User: My target is a DUF4269 domain-containing protein from Thalassospira, or possibly one domain of it.

Its sequence is: MNQPVMDWPESLMPDAFRGLDVLRSVSTRGQKAAGLLLQHGIWNELAGFDPIVAGTFPINLDVVGSDVDILCYCPDVDGFESRVQTSFGYLDGFGLHHRPATQHVGSAIVVRFVLDDLPVEIFATGTPSQSQFGFRHMLVEARVIALLGERFASDIRQLKRGGVKTEPAFARLLKLGGDPYIALDGLYELGPDALRDRVMTAINP

The starting minibinder, 77 residues long, is: MTKDERIEKEVEKFLVKYQKKRGFDEEEALDAANNFIENYLPDVIEYLEIMEGKFPSLEDGIKDFLEDVRVETYKGH

The predicted pose of the binder on its target:
Amino acid sequence: MNQPVMDWPESLMPDAFRGLDVLRSVSTRGQKAAGLLLQHGIWNELAGFDPIVAGTFPINLDVVGSDVDILCYCPDVDGFESRVQTSFGYLDGFGLHHRPATQHVGSAIVVRFVLDDLPVEIFATGTPSQSQFGFRHMLVEARVIALLGERFASDIRQLKRGGVKTEPAFARLLKLGGDPYIALDGLYELGPDALRDRVMTAINP
Amino acid sequence: MTKDERIEKEVEKFLVKYQKKRGFDEEEALDAANNFIENYLPDVIEYLEIMEGKFPSLEDGIKDFLEDVRVETYKGH
Repeated sequence: MNQPVMDWPESLMPDAFRGLDVLRSVSTRGQKAAGLLLQHGIWNELAGFDPIVAGTFPINLDVVGSDVDILCYCPDVDGFESRVQTSFGYLDGFGLHHRPATQHVGSAIVVRFVLDDLPVEIFATGTPSQSQFGFRHMLVEARVIALLGERFASDIRQLKRGGVKTEPAFARLLKLGGDPYIALDGLYELGPDALRDRVMTAINP
Repeated sequence: MTKDERIEKEVEKFLVKYQKKRGFDEEEALDAANNFIENYLPDVIEYLEIMEGKFPSLEDGIKDFLEDVRVETYKGH
């Protein structure tokens, strides 16, 4: 009999966050968000761009005013921009802007619009969606919440209602030094036991 | 002082102020700012070069990167 693999349960592996099923399972707000993405054809139009809903909705950390964040992979920037303009340009609040590439931060296209009263942001870049910082942060956040429970999630939501962004909120409560976005990403490679030790020490000094 | 050295100083200044608002003392705030600078200062410099003429001042371009570009890269993510 092999020793148990020191890995996350299947529900906390990257593949668990693909598609819209995770949104449907976590809250009524997530169910509505998934419905709107399908109803307006958003999800179908993104199918060729490795779409992943990331951010706070898939992990039940959204607050009033939170947007739905969709990560996309687009090695062909012009093709992506043309598709999005044609398919989504009529939507309420539609905006699109380019961001130039720099040494450690590839170019990106950011698209925003509103479905009913739900703000949506699409972030598309030349990095596969599962490898993007936004996905890595969300996975760490989901894992921390699974380890620390609903009280911790509630404390995060309270900070967010006060205007603190998600990653800085995690860094504050977990007492992560350094730049909060770098520090949170640094937890991505930790297995369940290592992450538990790190976060339990921060909560119970 | 070179242009790159000016940019580094302004980035440090911005981030130290930001970290102090998070409750860090001076030494901790400087360490956090240096952690970002060690990893991303070249990105800030490149961004400002590409976006030359798009901002009223060097400081405005630095703020744009640190508050908008950086946040957009990591936001909700």

What site does it occupy?

Model: It spans a target loop from Pro100 to Val105, neighboring strands carrying Arg99, Arg112 and Glu121, and a stretch from Gly178 to Ile182. The binder's second and third helices supply most of the contacts. All structures and outcomes here are computed predictions, and no experiment supports them.

User: Compare each mutant with the best binder so far, the parent. What does Arg22 to Gln do?

Model: Predicted affinity rises sharply, and this mutant becomes the parent. Arg22, in the binder's first helix, rests against target Pro180. Gln instead lies against target Val164 and Pro168, hydrogen bonds to the Lys165 backbone, and uses its own backbone to bond with Arg172. Binder Tyr18, Gln19 and Phe24 also gain contacts, although binder Arg70 loses a salt bridge. The shorter, neutral side chain probably fits better beside the target's positive residues.

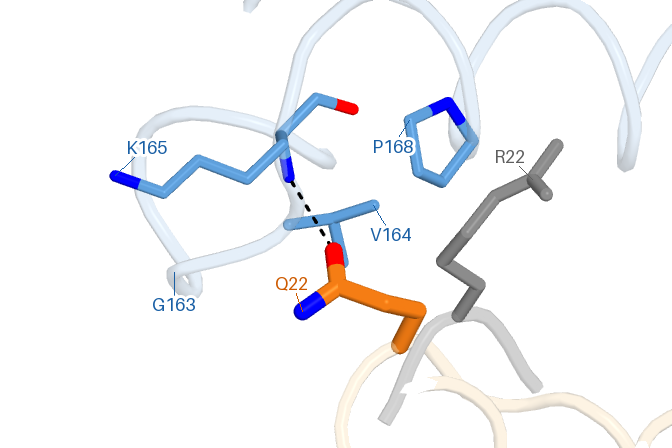
Arg22 to Gln, with the old side chain in gray overlaid on the new pose, the new one in orange, and target Gly163, Val164, Lys165 and Pro168 in blue. Only one of the repeated predictions is pictured each time, with dashes for its possible hydrogen bonds; the text follows the consensus of the predictions, so the two can differ.

User: What about Phe24 to Val?

Model: It is predicted to be very harmful, so Phe stays. From a binder loop, the ring reaches target Pro168, Arg172 and Pro180, whereas Val makes no lasting contact. Both are hydrophobic, which suggests that this patch needs the ring's reach and broad surface.

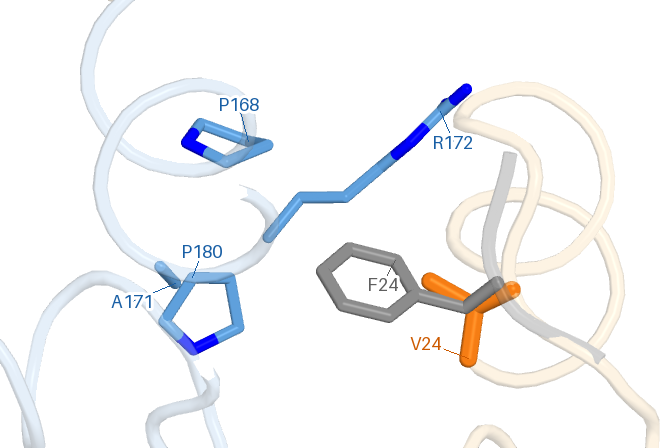
Phe24 to Val beside target Pro168, Ala171, Arg172 and Pro180.

User: And Gln22 to Val with Asn39 to Met?

Model: The calculation strongly disfavors the pair, and it is dropped. Val22 loses glutamine's hydrogen bonds and only grazes the target. In the second helix, Met39 gives up asparagine's packing against target Ile182 and merely brushes His104. Either loss could contribute.

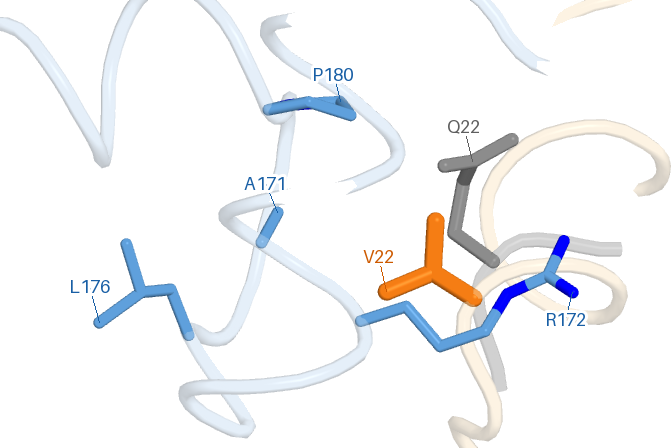
Gln22 to Val, overlaid on the new pose, near target Ala171, Arg172, Leu176 and Pro180.

User: How do Ala32 to Asn and Tyr47 to Phe fare?

Model: Predicted affinity falls steeply, so the parent stands. In its second helix, Ala32 lightly touches target Gly178 to Pro180, and Tyr47 lies against target Pro100 and Thr102. The mutant cannot be placed reliably, so contacts cannot explain the drop.

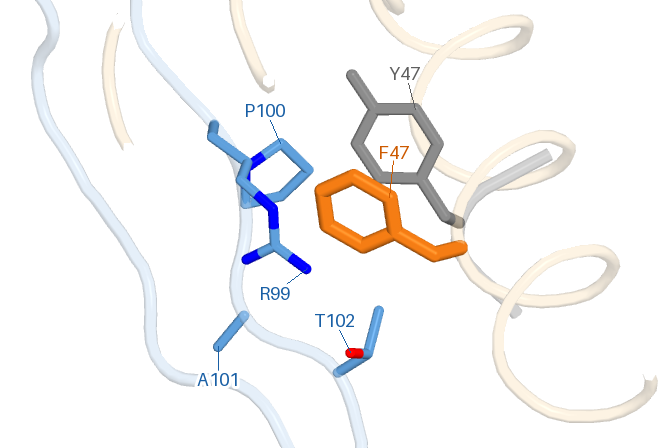
Tyr47 to Phe, laid onto the parent's pose, with target Arg99, Pro100, Ala101 and Thr102.

User: What happens with Val71 to Asn and Glu72 to Lys?

Model: Predicted affinity is about the same, and neither is kept. Both original residues, in the third helix, sit against target Phe123, while their replacements make only glancing contact. The binder shifts, bringing its Thr73 onto that ring and its Arg70 into a salt bridge with target Asp179, which may compensate.

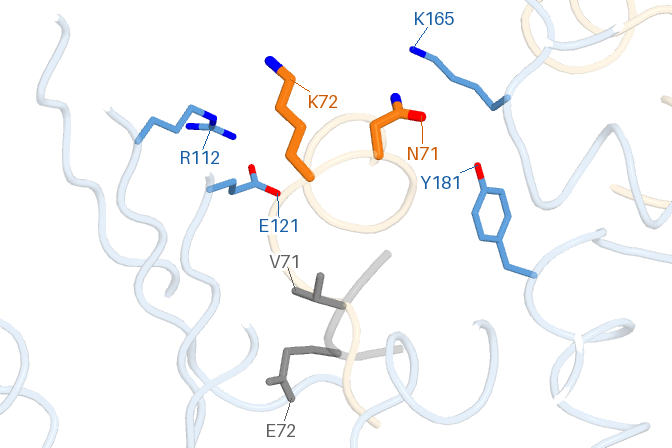
Val71 to Asn and Glu72 to Lys, overlaid on the new pose, with target Arg112, Glu121, Lys165 and Tyr181.

User: What about Met51 to Val?

Model: It is predicted to be harmless but is not carried forward. Met51, in the second helix, reaches target Pro100, and the shorter Val has no consistent partner. That contact appears dispensable.

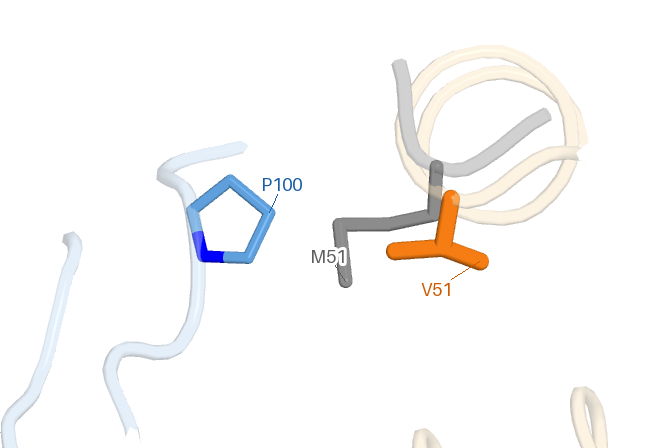
Met51 to Val beside target Pro100.

User: And Leu66 to Tyr with Glu72 to Pro?

Model: This mutant is predicted to bind more tightly and becomes the parent. Leu66, in the third helix, has no stable target contact, but Tyr hydrogen bonds to target Asp179 and lies against Tyr181. A ring tipped with a hydroxyl plausibly suits that aromatic and acidic pair. Binder position 72 trades target Phe123 for Thr127, while binder Arg70 picks up Phe123 and a backbone hydrogen bond with Phe133. The credit cannot be divided between the mutations.

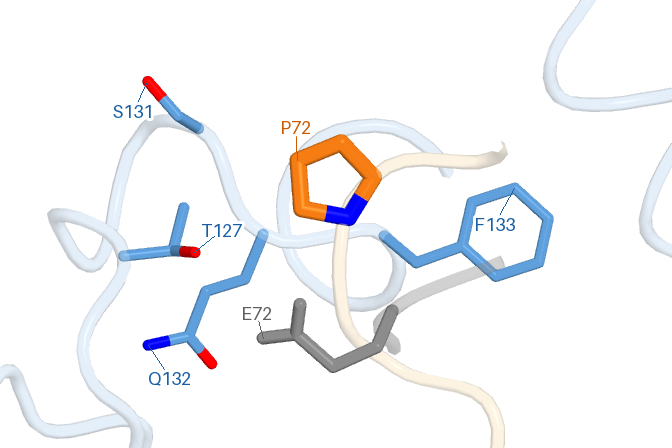
Glu72 to Pro, overlaid on the new pose, near target Thr127, Ser131, Gln132 and Phe133.

User: What do Asp31 to Asn and Phe65 to Gln do?

Model: The predicted effect is strongly negative, and both are discarded. In the parent, second-helix Asp31 hydrogen bonds to the backbone of target Gly178, and third-helix Phe65 covers target Val105. Losing the charge or the hydrophobic ring could matter, but the mutant's placement is too uncertain to tell.

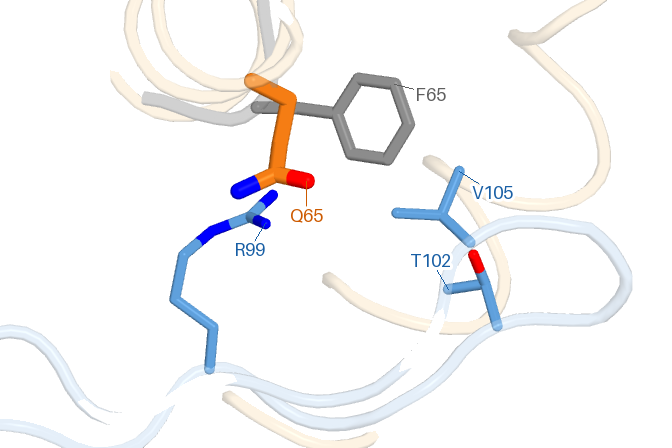
Phe65 to Gln, laid onto the parent's pose, with target Arg99, Thr102 and Val105.

User: How about Asp43 to Ser with Asp64 to Glu?

Model: Predicted affinity hardly moves, and the parent stays. Asp43, in the second helix, hydrogen bonds along the target loop from Thr102 to Val105. Ser keeps bonds to Thr102 and the His104 backbone, which may be enough. Binder position 64, in the third helix, only skims the target with either side chain.

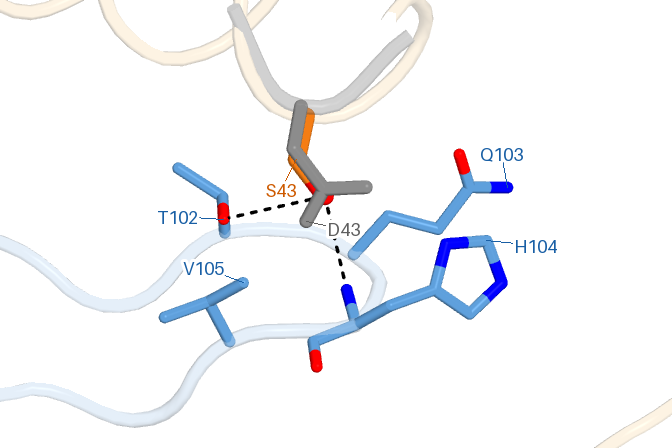
Asp43 to Ser beside target Thr102, Gln103, His104 and Val105.

User: What about Asp68 to Asn with Arg70 to His?

Model: The calculation favors this third-helix pair, making it the new parent. Asp68 forms a salt bridge with target Arg112 but also sits near the negative Glu121, and Asn gives up both attraction and repulsion. As the pose shifts, binder position 70 leaves target Glu121, Phe123 and Phe133, and His hydrogen bonds to Asp179 while nestling against Tyr181 and Ile182. A compact polar ring may suit that patch, though neither mutation is tested alone.

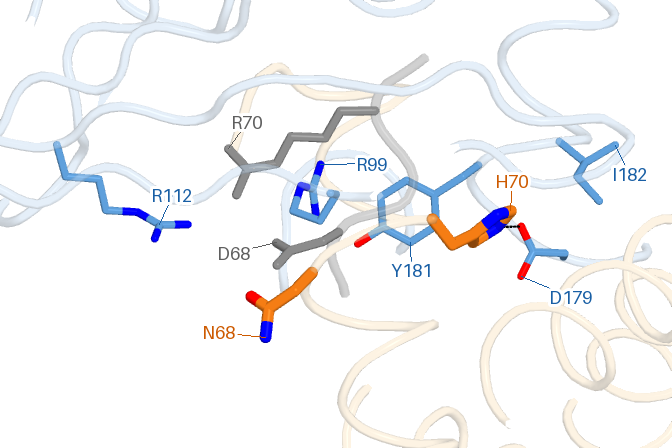
Asp68 to Asn and Arg70 to His, overlaid on the new pose, with target Arg99, Arg112, Asp179, Tyr181 and Ile182.

User: And Ala32 to Val with Asp43 to Asn?

Model: This mutant is predicted to bind far more weakly and is set aside. Ala32 rests on target Gly178, while the bulkier Val also meets Asp179 and Pro180. Asn43 keeps a hydrogen bond to target Thr102 but loses those to the loop backbone. Binder Gln19, Phe24 and Tyr40 lose contacts too. Crowding at position 32, a looser hold on the loop, or both could be responsible.

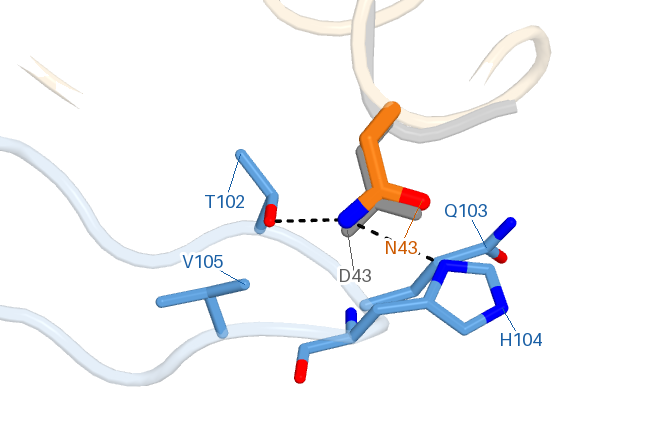
Asp43 to Asn beside target Thr102, Gln103, His104 and Val105.

User: What comes of Ala32 to His with His70 to Val?

Model: Predicted affinity falls, so the parent remains. His32 adds a hydrogen bond to the backbone of target Gly178 and spreads onto Asp179 and Pro180. Val70, however, loses histidine's hold on target Asp179, Tyr181 and Ile182. That loss may outweigh the new contacts, or bulk at position 32 may itself be costly.

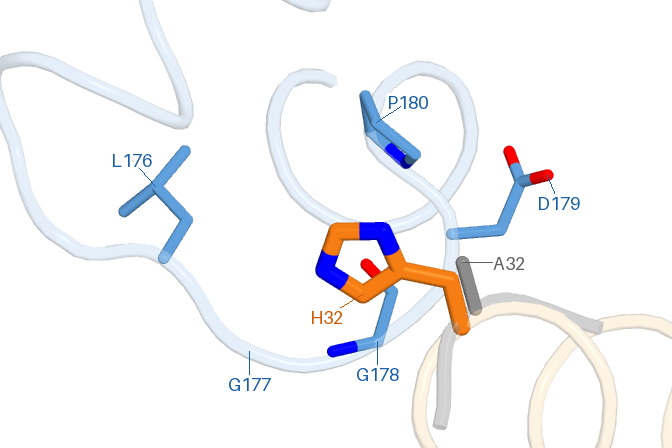
Ala32 to His beside target Leu176 through Pro180.

User: How do Thr73 to Ser and Lys75 to Gly fare?

Model: The predicted effect is neutral, and neither is adopted. Near the end of the third helix, Ser73 exchanges threonine's contact with target Phe133 for Val105 and a hydrogen bond to Arg99. Gly75 largely gives up lysine's contact with target Glu167. These changes may balance or simply matter little.

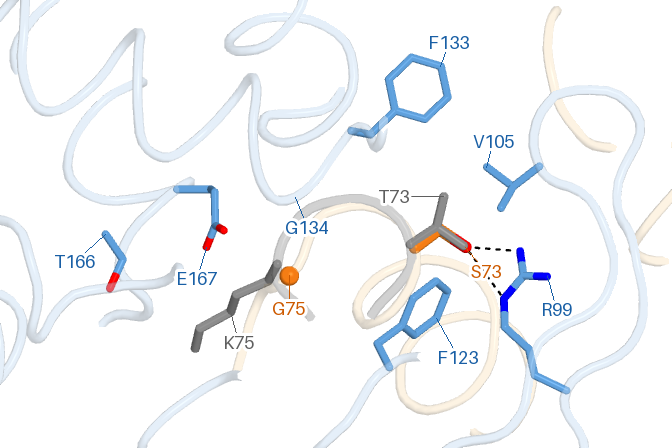
Thr73 to Ser and Lys75 to Gly among target residues including Arg99, Val105, Phe133 and Glu167.

User: What if Thr73 to Ser comes with Pro42 to Glu?

Model: The calculation shows no real preference, leaving the parent in place. Ser73 again swaps target Phe133 for a hydrogen bond to Arg99. Binder position 42, in the second helix, only brushes target Gln103 as either Pro or Glu.

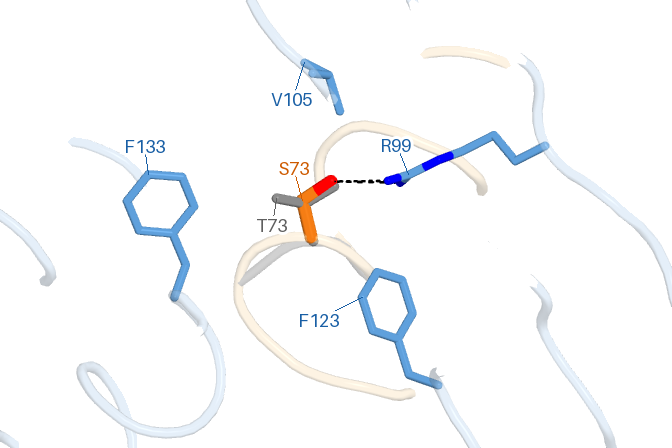
Thr73 to Ser with target Arg99, Val105, Phe123 and Phe133.

User: What about Ala32 to Val with Pro72 to Leu?

Model: The pair is predicted to be harmful and is dropped. Pro72 lies against target Phe123 in this parent, whereas Leu just grazes Phe133. Val32 again extends onto target Asp179 and Pro180, and binder Gln19 and Phe24 again lose contacts. That repetition suggests Val nudges this part of the binder away, without proving it causes the decline.

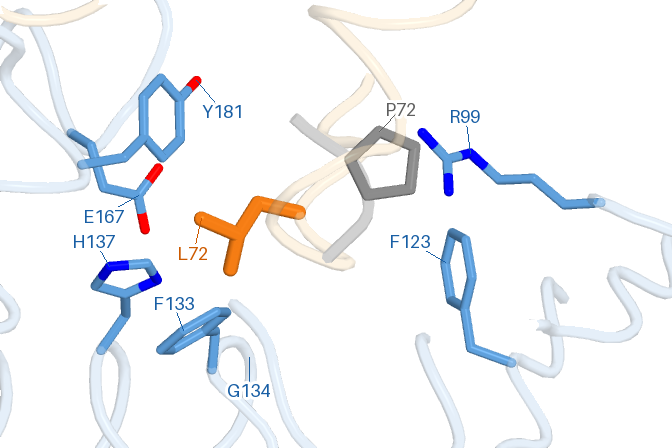
Pro72 to Leu among target residues including Phe123, Phe133, His137 and Tyr181.

User: And Glu46 to Lys with Lys75 to Gly?

Model: Together they are predicted to be harmless, though they are not kept. Glu46, in the second helix, touches target Thr102 and hydrogen bonds to the Gln103 backbone, while Lys finds no regular partner. Gly75 again retains little contact. Binder Asn39 and Asp43 rearrange their hydrogen bonds along the target loop, perhaps absorbing the loss.

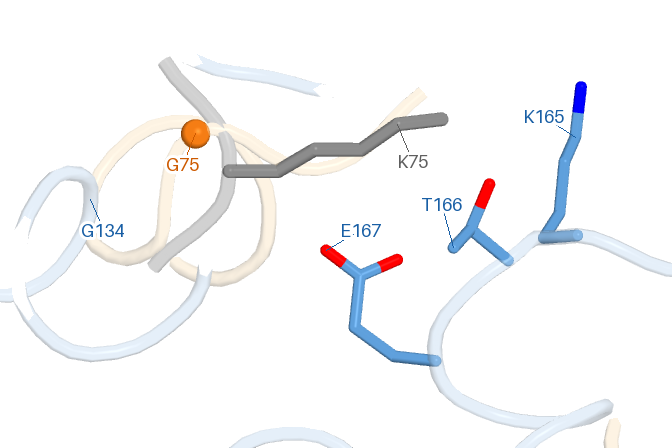
Lys75 to Gly near target Gly134, Lys165, Thr166 and Glu167.

User: What do Asn39 to Asp and Lys75 to Leu do?

Model: Predicted affinity stays roughly level, so the parent is unchanged. Asp39 keeps the contact with target Ile182 and bonds through its backbone to Gln103. Leu75 leaves target Glu167 for Asp69, Leu71, Phe123 and Gly134. Binder Asp43 meanwhile loses some hydrogen bonds to the loop, which may offset the added packing.

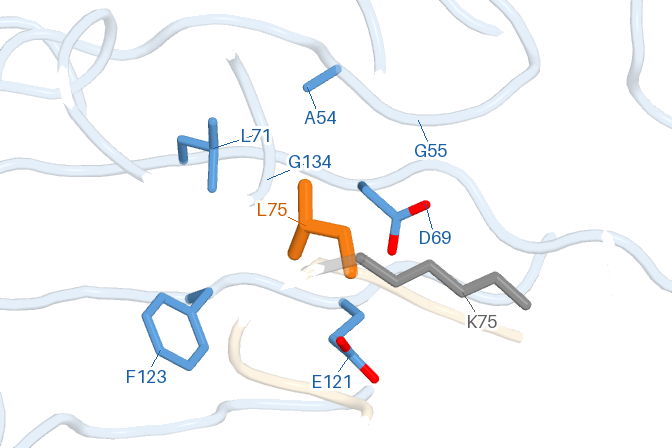
Lys75 to Leu among target residues including Asp69, Leu71, Phe123 and Gly134.

User: Which design is best overall, and what does this target want?

Model: The best carries Arg22 to Gln, Leu66 to Tyr, Asp68 to Asn, Arg70 to His and Glu72 to Pro. It is predicted to bind far more tightly than the start, with a confidently modelled interface.

Its sequence is: MTKDERIEKEVEKFLVKYQKKQGFDEEEALDAANNFIENYLPDVIEYLEIMEGKFPSLEDGIKDFYENVHVPTYKGH

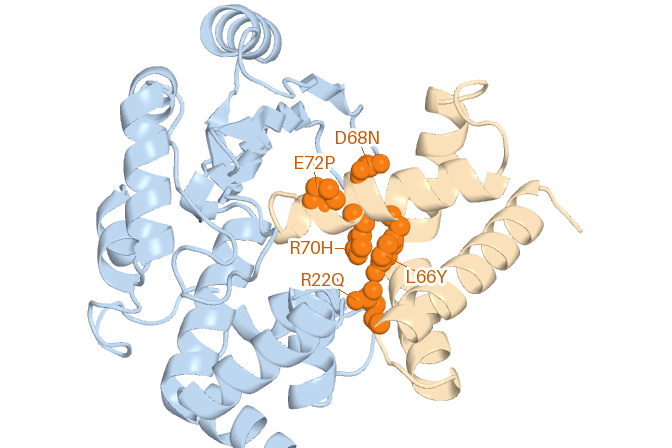
The final complex, with the target pale blue, the binder pale orange, and side chains that differ from the start as orange spheres.

The predictions most clearly favor a neutral, hydrogen-bonding Gln at binder position 22, beside the backbone of target Lys165, and a large aromatic Phe at 24, against target Pro168, Arg172 and Pro180. Single mutations support both.

Paired mutations suggest a preference for polar rings at binder positions 66 and 70, facing target Asp179 and Tyr181, accompanied by binder Asn68 and Pro72. At binder position 43, the predictions favor a side chain that hydrogen bonds to the target backbone around His104, as Asp and Ser do. Binder positions 42, 46, 51, 64, 71, 73 and 75 tolerate the substitutions tried.

The calculation argues against Val at binder position 24 and, less certainly, at 22 or 70. It also disfavors every mutant that enlarges binder Ala32, although each carries another mutation. Binder Asp31, Tyr47 and Phe65 are safest left alone, since the pairs that alter them lose a reliable predicted pose.